The target is translation initiation factor IF-3 from the Patescibacteria group, possibly a single domain of it.

Target sequence: MRNVYRRPPVHRKFYQLNQRIEASELRVIDAQNKQVGVMSRQEALQLGYDKQMDLVLIAATAKPPVAKLIDFSKFLYQEAKKEKAARKGIKKSVTKDIQISLFIGKADLERLINKGKEFLHEGNQLRVNLMLRGREMGKKPMALALVTRVLGQLGDINIVKEPRVEGRVIRAVVAKKKGTIKPVEPIKSVEIS

Starting minibinder: SEEAEEMTRRFFNALDDIYYDFSDEELEELFERFADTMRNSFGYSEEELEELYERFEEFMRRR

Structure prediction before any mutation:
């Protein structure tokens, strides 16, 4: 069989429409989610016909089930827009690493700090690691000071795990400070125009 | 069916109006949702679904 129409879905929803709705009684809402009323299936279908709109089952497990009067293509568009907005508001957060050495050069350190800032801007946690090698094992206070100084150059951050020695590694975990600029829900008036 | 054909016509007309709001991936997801609805609510055969995919691929090539 051809693979073109057998793509694995990422998010799958399908809908019961119009005559395919089997419930005998429905709570009907309009395109703006305002309740129209509780009515029989036939009354709801007639209402959709009179308004030249589709009857879309949106809550099959509700009592009575809820159906929406809306053009189905517009409904699909609205659902996709809501899902797109929700994805932007719920970014996957992972922990990203940067590795520094005790005697790292100024240019290399600046590059890694900028990379760390970029990771934080993307909504990730940042783990700063400093591996001590050979004779450096005797320089743990210096290593801690360096890691602490690096954290001070990352801008507004919350310290998730304080800098500490973990064997031969000095490690800290930070995240971007939240609440400084919080994403708000999309302004629907711009989308409606 | 007549209902299914009208639904399909409206879907593709709407795509012409909205495609600029979505990435290729988002448009593909939107189409997959429509196609799944046609299979499950209107009983579209694999052949009918393949026709829908061909129309969608043509739409994507034109943009």
């Amino acid at each position: 069989m051809r693979n073109v129409y057998r793509r694995p879905p990422v998010h799958r929803k399908f809908y019961q429409l119009n005559q395919r709705i089997e419930a005998s009684e429905l709570r009907v809402i309009d395109a703006q989610n305002k309740q129209v009323g509780v009515m029989s299936r036939q009354e709801a279908l007639q209402l959709g016909y009179d308004k030249q709109m589709d009857l879309v089952l949106i809550a099959a497990t509700a009592k009575p089930p809820v159906a929406k009067l809306i053009d189905f293509s517009k409904f699909l568009y609205q659902e996709a827009k809501k899902e797109k907005a929700a994805r932007k508001g719920i970014k996957k957060s992972v922990t990203k690493d940067i590795q520094i050495s005790l005697f790292i050069g100024k240019a290399d350190l600046e590059r890694l700090i900028n990379k760390g800032k970029e990771f934080l801007h993307e909504g990730n946690q940042l783990r700063v690691n400093l591996m001590l090698r050979g004779r450096e094992m005797g320089k743990k206070p210096m290593a801690l000071a360096l890691v602490t100084r690096v954290l001070g150059q990352l801008g507004d951050i919350n310290i998730v795990k304080e800098p500490r020695v973990e064997g031969r590694v000095i490690r800290a975990v930070v995240a971007k400070k939240k609440g400084t600029i919080k994403p708000v829900e999309p302004i629907k008036s711009v989308e409606i125009s | 069916s007549e209902e299914a054909e009208e639904m399909t016509r409206r879907f593709f007309n709407a795509l012409d109006d909205i495609y600029y709001d979505f990435s290729d991936e988002e448009l593909e997801e939107l189409f997959e949702r429509f196609a799944d609805t046609m299979r499950n609510s209107f009983g579209y055969s694999e052949e009918e679904l393949e026709e829908l995919y061909e129309r969608f691929e043509e739409f994507m090539r034109r943009r």

All structures here are computational predictions, and every outcome is a score calculated at the modelled interface, not a measurement.

The first mutant changes the binder's glutamate 26 to glutamine and threonine 37 to leucine. It scores below the starting design, which stays as the current lead. Glu26 forms a salt bridge with target Lys84, while Thr37 hydrogen-bonds to the backbone of target Tyr15 and lies against Leu17 and Phe72. Glutamine lacks the charge and leucine the hydroxyl, but the mutant cannot be placed reliably, so the cause is uncertain.

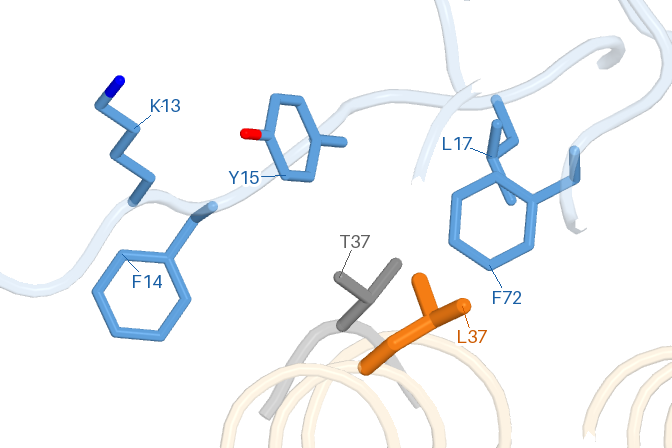
Threonine 37 to leucine near target Tyr15, Leu17 and Phe72, with the old side chain gray, the new one orange and target residues blue. In every panel, a dashed line is a polar contact in that particular model; a bond that most other predictions lack is treated as absent in the text.

Next come glutamate 28 to glutamine, phenylalanine 34 to leucine and asparagine 40 to glutamine. This mutant scores level with the current lead and is not kept. Position 28 has no lasting target contact either way, and Leu34 still meets target Phe72 and Leu76. Gln40 stays against target Phe14 and adds a backbone hydrogen bond with Arg20, with no net gain.

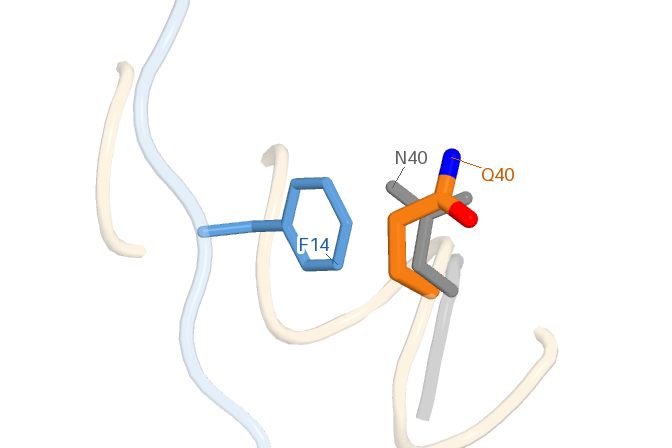
Asparagine 40 to glutamine beside target Phe14.

With glutamate 32 to aspartate and asparagine 40 to tyrosine, the design scores above the current lead and replaces it. Asp32 gives up a faint contact with target Arg7. Tyr40 keeps target Phe14, extends to Gln16 and makes a backbone hydrogen bond with Arg20. The ring's broader coverage of this loop is the likelier benefit, though the mutations are not tested apart.

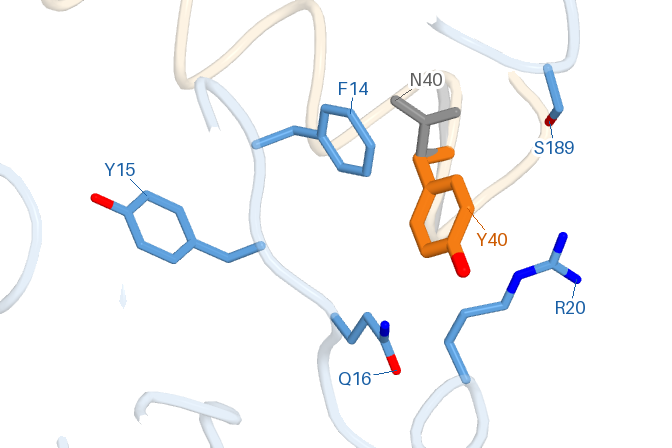
Asparagine 40 to tyrosine among target Phe14, Tyr15, Gln16 and Arg20.

Changing methionine 7 to tryptophan and arginine 39 to valine gives a mutant that scores below the current lead. Met7, in the first helix, rests against target Leu17 and Phe72, whereas Arg39 has no regular partner. A rigid indole may fit poorly where flexible methionine sits, but no trustworthy pose emerges to show this.

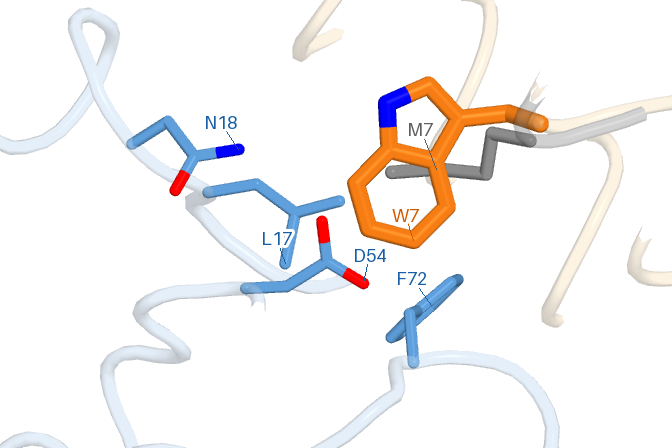
Methionine 7 to tryptophan near target Leu17, Asn18, Asp54 and Phe72.

Phenylalanine 34 to leucine, now on its own, scores below the current lead. Both side chains reach target Phe72 and Leu76, but the binder shifts, and its Glu26 comes to lie against target Arg87. Leucine may fill this hydrophobic patch less completely. The same mutation caused no net loss earlier, so its cost may depend on the other mutations present.

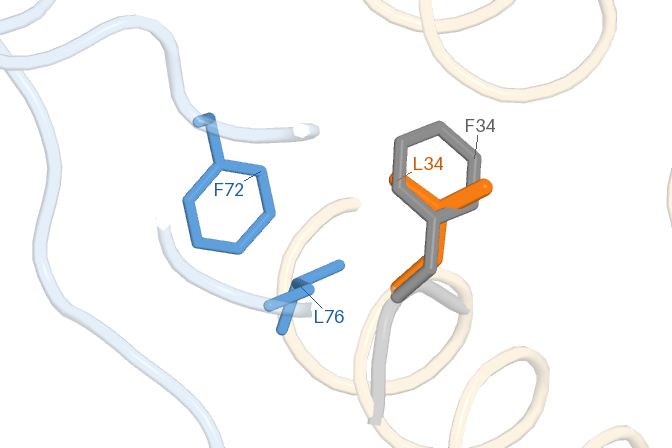
Phenylalanine 34 to leucine against target Phe72 and Leu76.

Arginine 10 to lysine scores about even with the current lead, so arginine stays. Arg10 forms salt bridges with target Asp54 and Asp71, and Lys10 retains only the one to Asp71. A positive charge near Asp71 appears sufficient here.

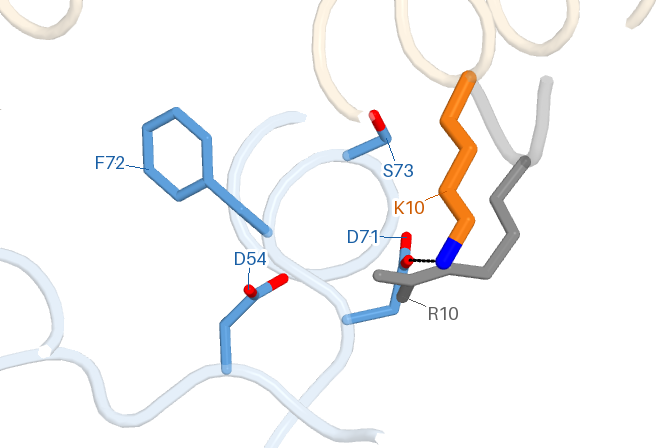
Arginine 10 to lysine near target Asp54 and Asp71.

The mutant with serine 41 to asparagine scores far above the current lead and takes its place. Both residues hydrogen-bond to the backbone of target Tyr15 and Leu17 and lie against Leu17 and Arg20. The gain belongs to this one mutation, yet the unchanged partners do not explain it. The binder does shift, and the longer amide may meet the loop's backbone with better geometry.

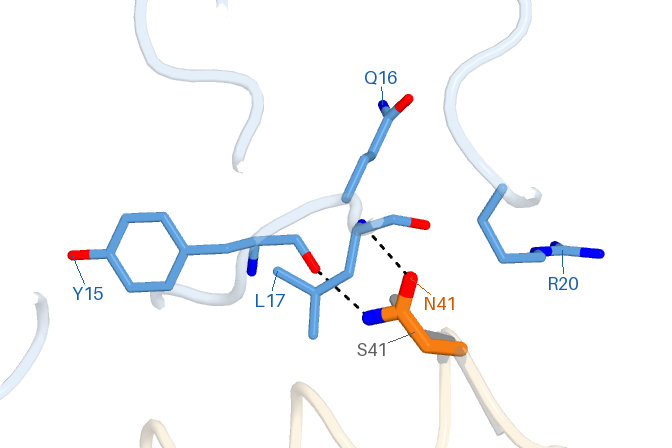
Serine 41 to asparagine beside target Tyr15, Gln16, Leu17 and Arg20.

Arginine 10 to leucine, paired with tyrosine 20 to phenylalanine, scores far below the current lead. The salt bridge to target Asp71 disappears, Leu10 only grazes target Ser73, and the binder moves. Position 20 holds no stable target contact in either form. Since lysine was tolerated at position 10, the lost charge is the probable cause.

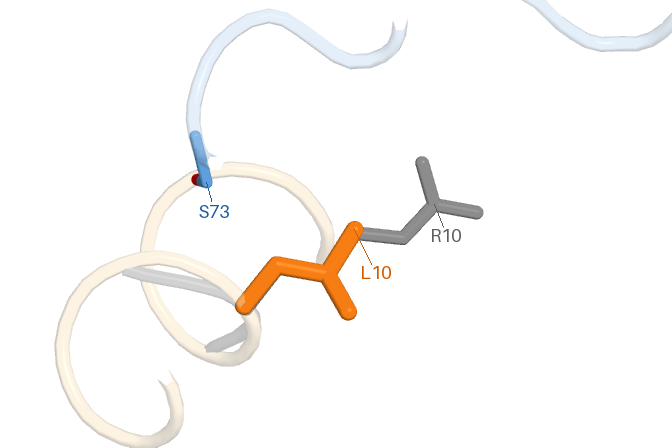
Arginine 10 to leucine near target Ser73.

The next mutations are glutamate 29 to aspartate and asparagine 41 to aspartate. Together they score far below the current lead. Glu29 has no consistent target contact, while Asn41 bonds to the backbone of target Tyr15 and Leu17. Unlike serine or asparagine, charged aspartate cannot donate a side-chain hydrogen bond, which may matter against this backbone. That remains a guess, as the mutant's placement is unreliable.

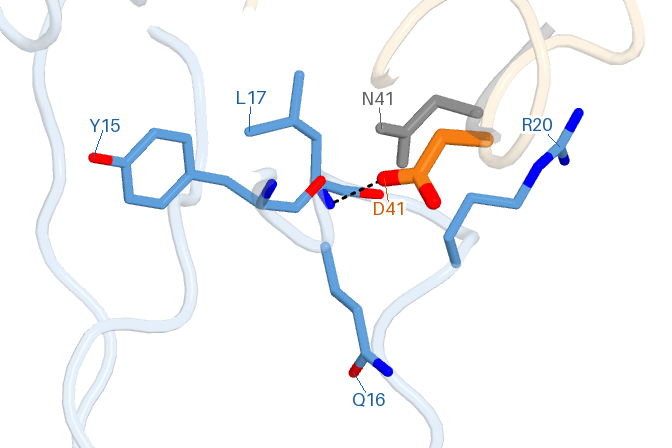
Asparagine 41 to aspartate near target Tyr15, Gln16, Leu17 and Arg20.

Tyrosine 19 to leucine scores below the current lead. Neither side chain holds a contact with the target, although the binder shifts and its Phe11 gains a backbone hydrogen bond with target Ser73. The contacts leave the loss unexplained, and an indirect effect on the first helix is possible.

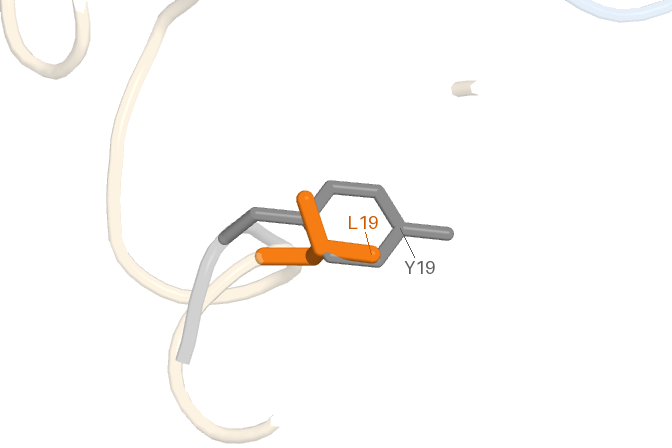
Tyrosine 19 to leucine, with no target residue close enough to draw.

A mutant combining aspartate 16 to glutamate, leucine 30 to methionine and threonine 37 to alanine scores on a par with the current lead and is set aside. Position 16 stays out of contact. As the binder shifts, Met30 meets target Ala80 where leucine met Leu76. Ala37 keeps target Phe72 but loses Leu17 and the hydrogen bond to Tyr15. That bond seems dispensable here, though the other changes may compensate.

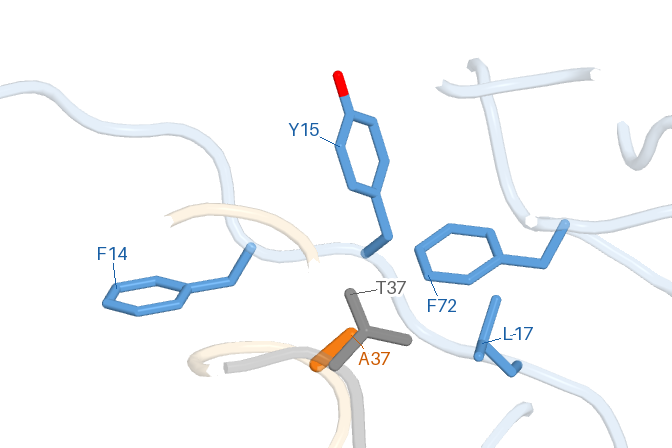
Threonine 37 to alanine near target Phe14, Tyr15, Leu17 and Phe72.

Aspartate 16 to asparagine, phenylalanine 22 to asparagine and phenylalanine 56 to lysine together score far below the current lead. Phe22, in the loop after the binder's first helix, covers target Tyr77, Ala80, Lys81 and Lys84. Asn22 offers only a hydrogen bond to Tyr77, and the shifted binder also loses its Met7 contact with target Phe72 and its Glu26 salt bridge to target Arg87. Losing the ring is a plausible cause. Positions 16 and 56 do not engage the target, although Lys56 could disturb the binder's own packing.

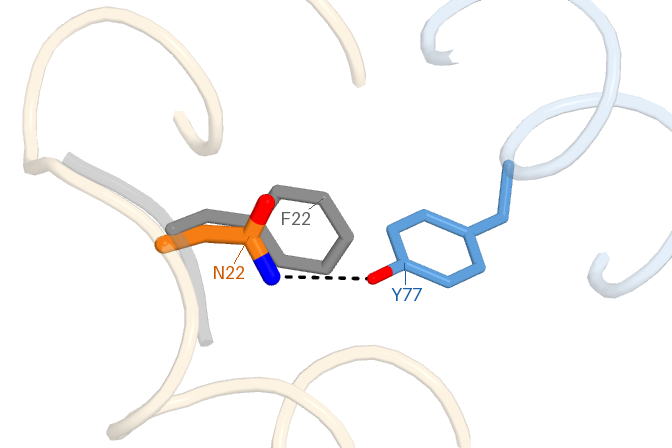
Phenylalanine 22 to asparagine beside target Tyr77.

With glutamate 25 to isoleucine, glutamate 26 to serine and glutamate 46 to histidine, the mutant scores far below the current lead. Ser26 loses the salt bridges to target Lys84 and Arg87, and position 46 has no steady partner before or after. Ile25, where glutamate made no lasting contact, settles on target Tyr77, Ala80, Lys81 and Lys84, while binder Phe22 loses Ala80 and Lys81. The isoleucine seems to compete for the ring's site, so either this or the lost charge could be responsible.

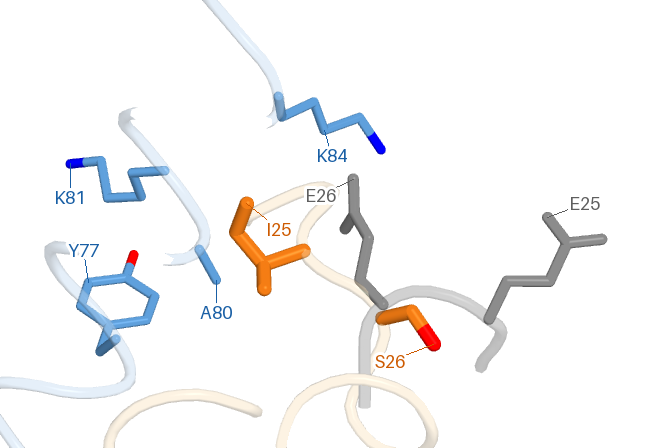
Glutamate 25 to isoleucine and glutamate 26 to serine near target Tyr77, Ala80, Lys81 and Lys84.

Phenylalanine 22 to tyrosine scores far below the current lead. The binder shifts, and Tyr22 only brushes target Tyr77, Lys81 and Lys84, losing Ala80 altogether. A hydroxyl is the sole addition, which suggests that this site, lined partly by the hydrocarbon stems of the lysines, prefers a wholly nonpolar ring. The asparagine mutant fits that reading.

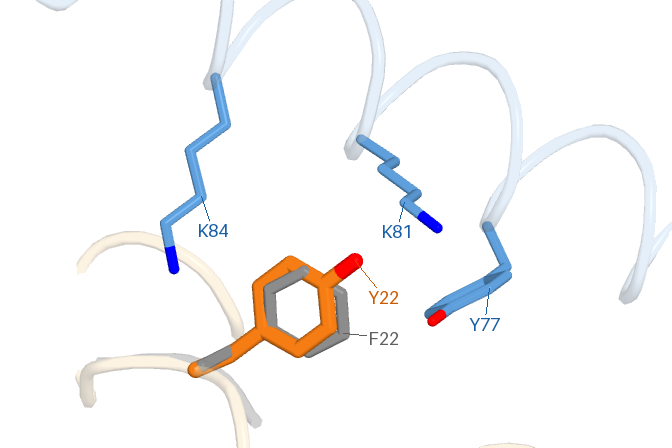
Phenylalanine 22 to tyrosine near target Tyr77, Lys81 and Lys84.

Alanine 14 to leucine, leucine 30 to methionine and arginine 39 to glutamate give a mutant that scores above the current lead and succeeds it. In a shifted pose, Leu14 lies against target Ser73 and Tyr77, where alanine hardly reached Ser73. Met30 extends from target Leu76 to Tyr77 and Ala80. Glu39 forms a salt bridge with target Arg12, which Arg39 could not do. Fuller packing and a matched charge may both help, but none can be credited alone, and Met30 also appeared in a mutant that gained nothing.

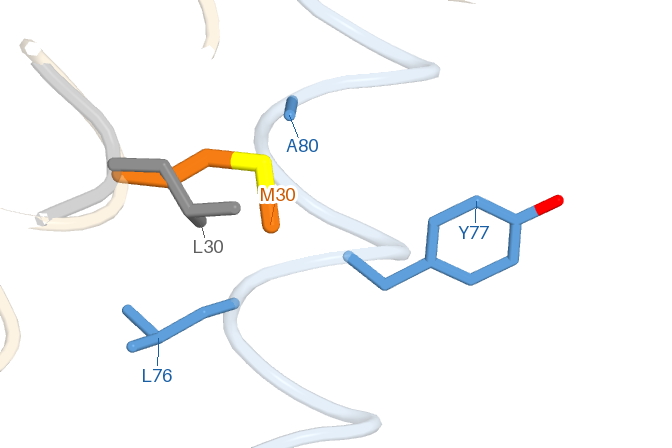
Leucine 30 to methionine against target Leu76, Tyr77 and Ala80.

This last mutant is the best design overall, scoring far above the start with a confidently predicted interface. It carries Leu14, Met30, Asp32, Glu39, Tyr40 and Asn41.

Final sequence: SEEAEEMTRRFFNLLDDIYYDFSDEELEEMFDRFADTMEYNFGYSEEELEELYERFEEFMRRR

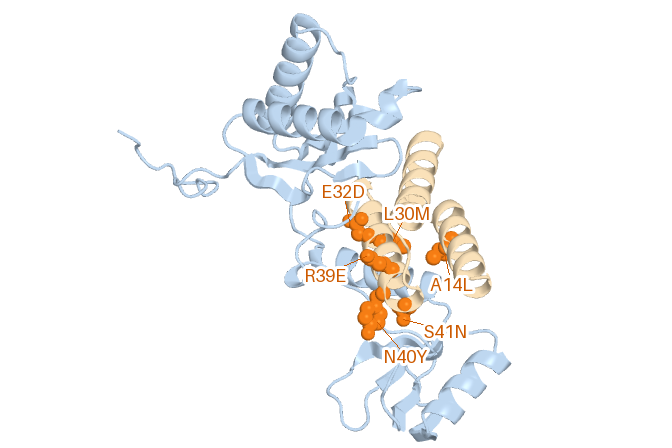
The final complex, with the target pale blue, the binder pale orange and side chains that differ from the start as orange spheres.

The predictions favor a binder that covers the target helix from Phe72 to Lys84 with nonpolar side chains. Binder Met7, Phe11 and Phe34 cover the end around target Phe72 and Leu76, while binder Leu14, Ile18, Phe22 and Met30 surround target Tyr77. Phenylalanine is preferred at binder position 22 and, less firmly, at 34.

Along the target loop from Phe14 to Arg20, the predictions favor a neutral hydrogen-bonding residue at binder position 41, with asparagine well ahead of serine, and probably an aromatic ring at 40. Small side chains, threonine or alanine, appear acceptable at 37. Charges are best matched, with arginine or lysine at binder position 10 facing target Asp71, and glutamate at 26 facing target Lys84 and Arg87. In the final model, binder Glu39 also pairs with target Arg12, Glu29 and Asp32 with Arg7, and Glu28 with Arg127 and Lys161.

The clearest things to avoid in the binder are a polar group at 22 and leucine at 19, even though Tyr19 has no steady target contact. Evidence from combined mutations also argues against removing the charge at 10 or 26, and against aspartate at 41, tryptophan at 7, isoleucine at 25 and leucine at 37.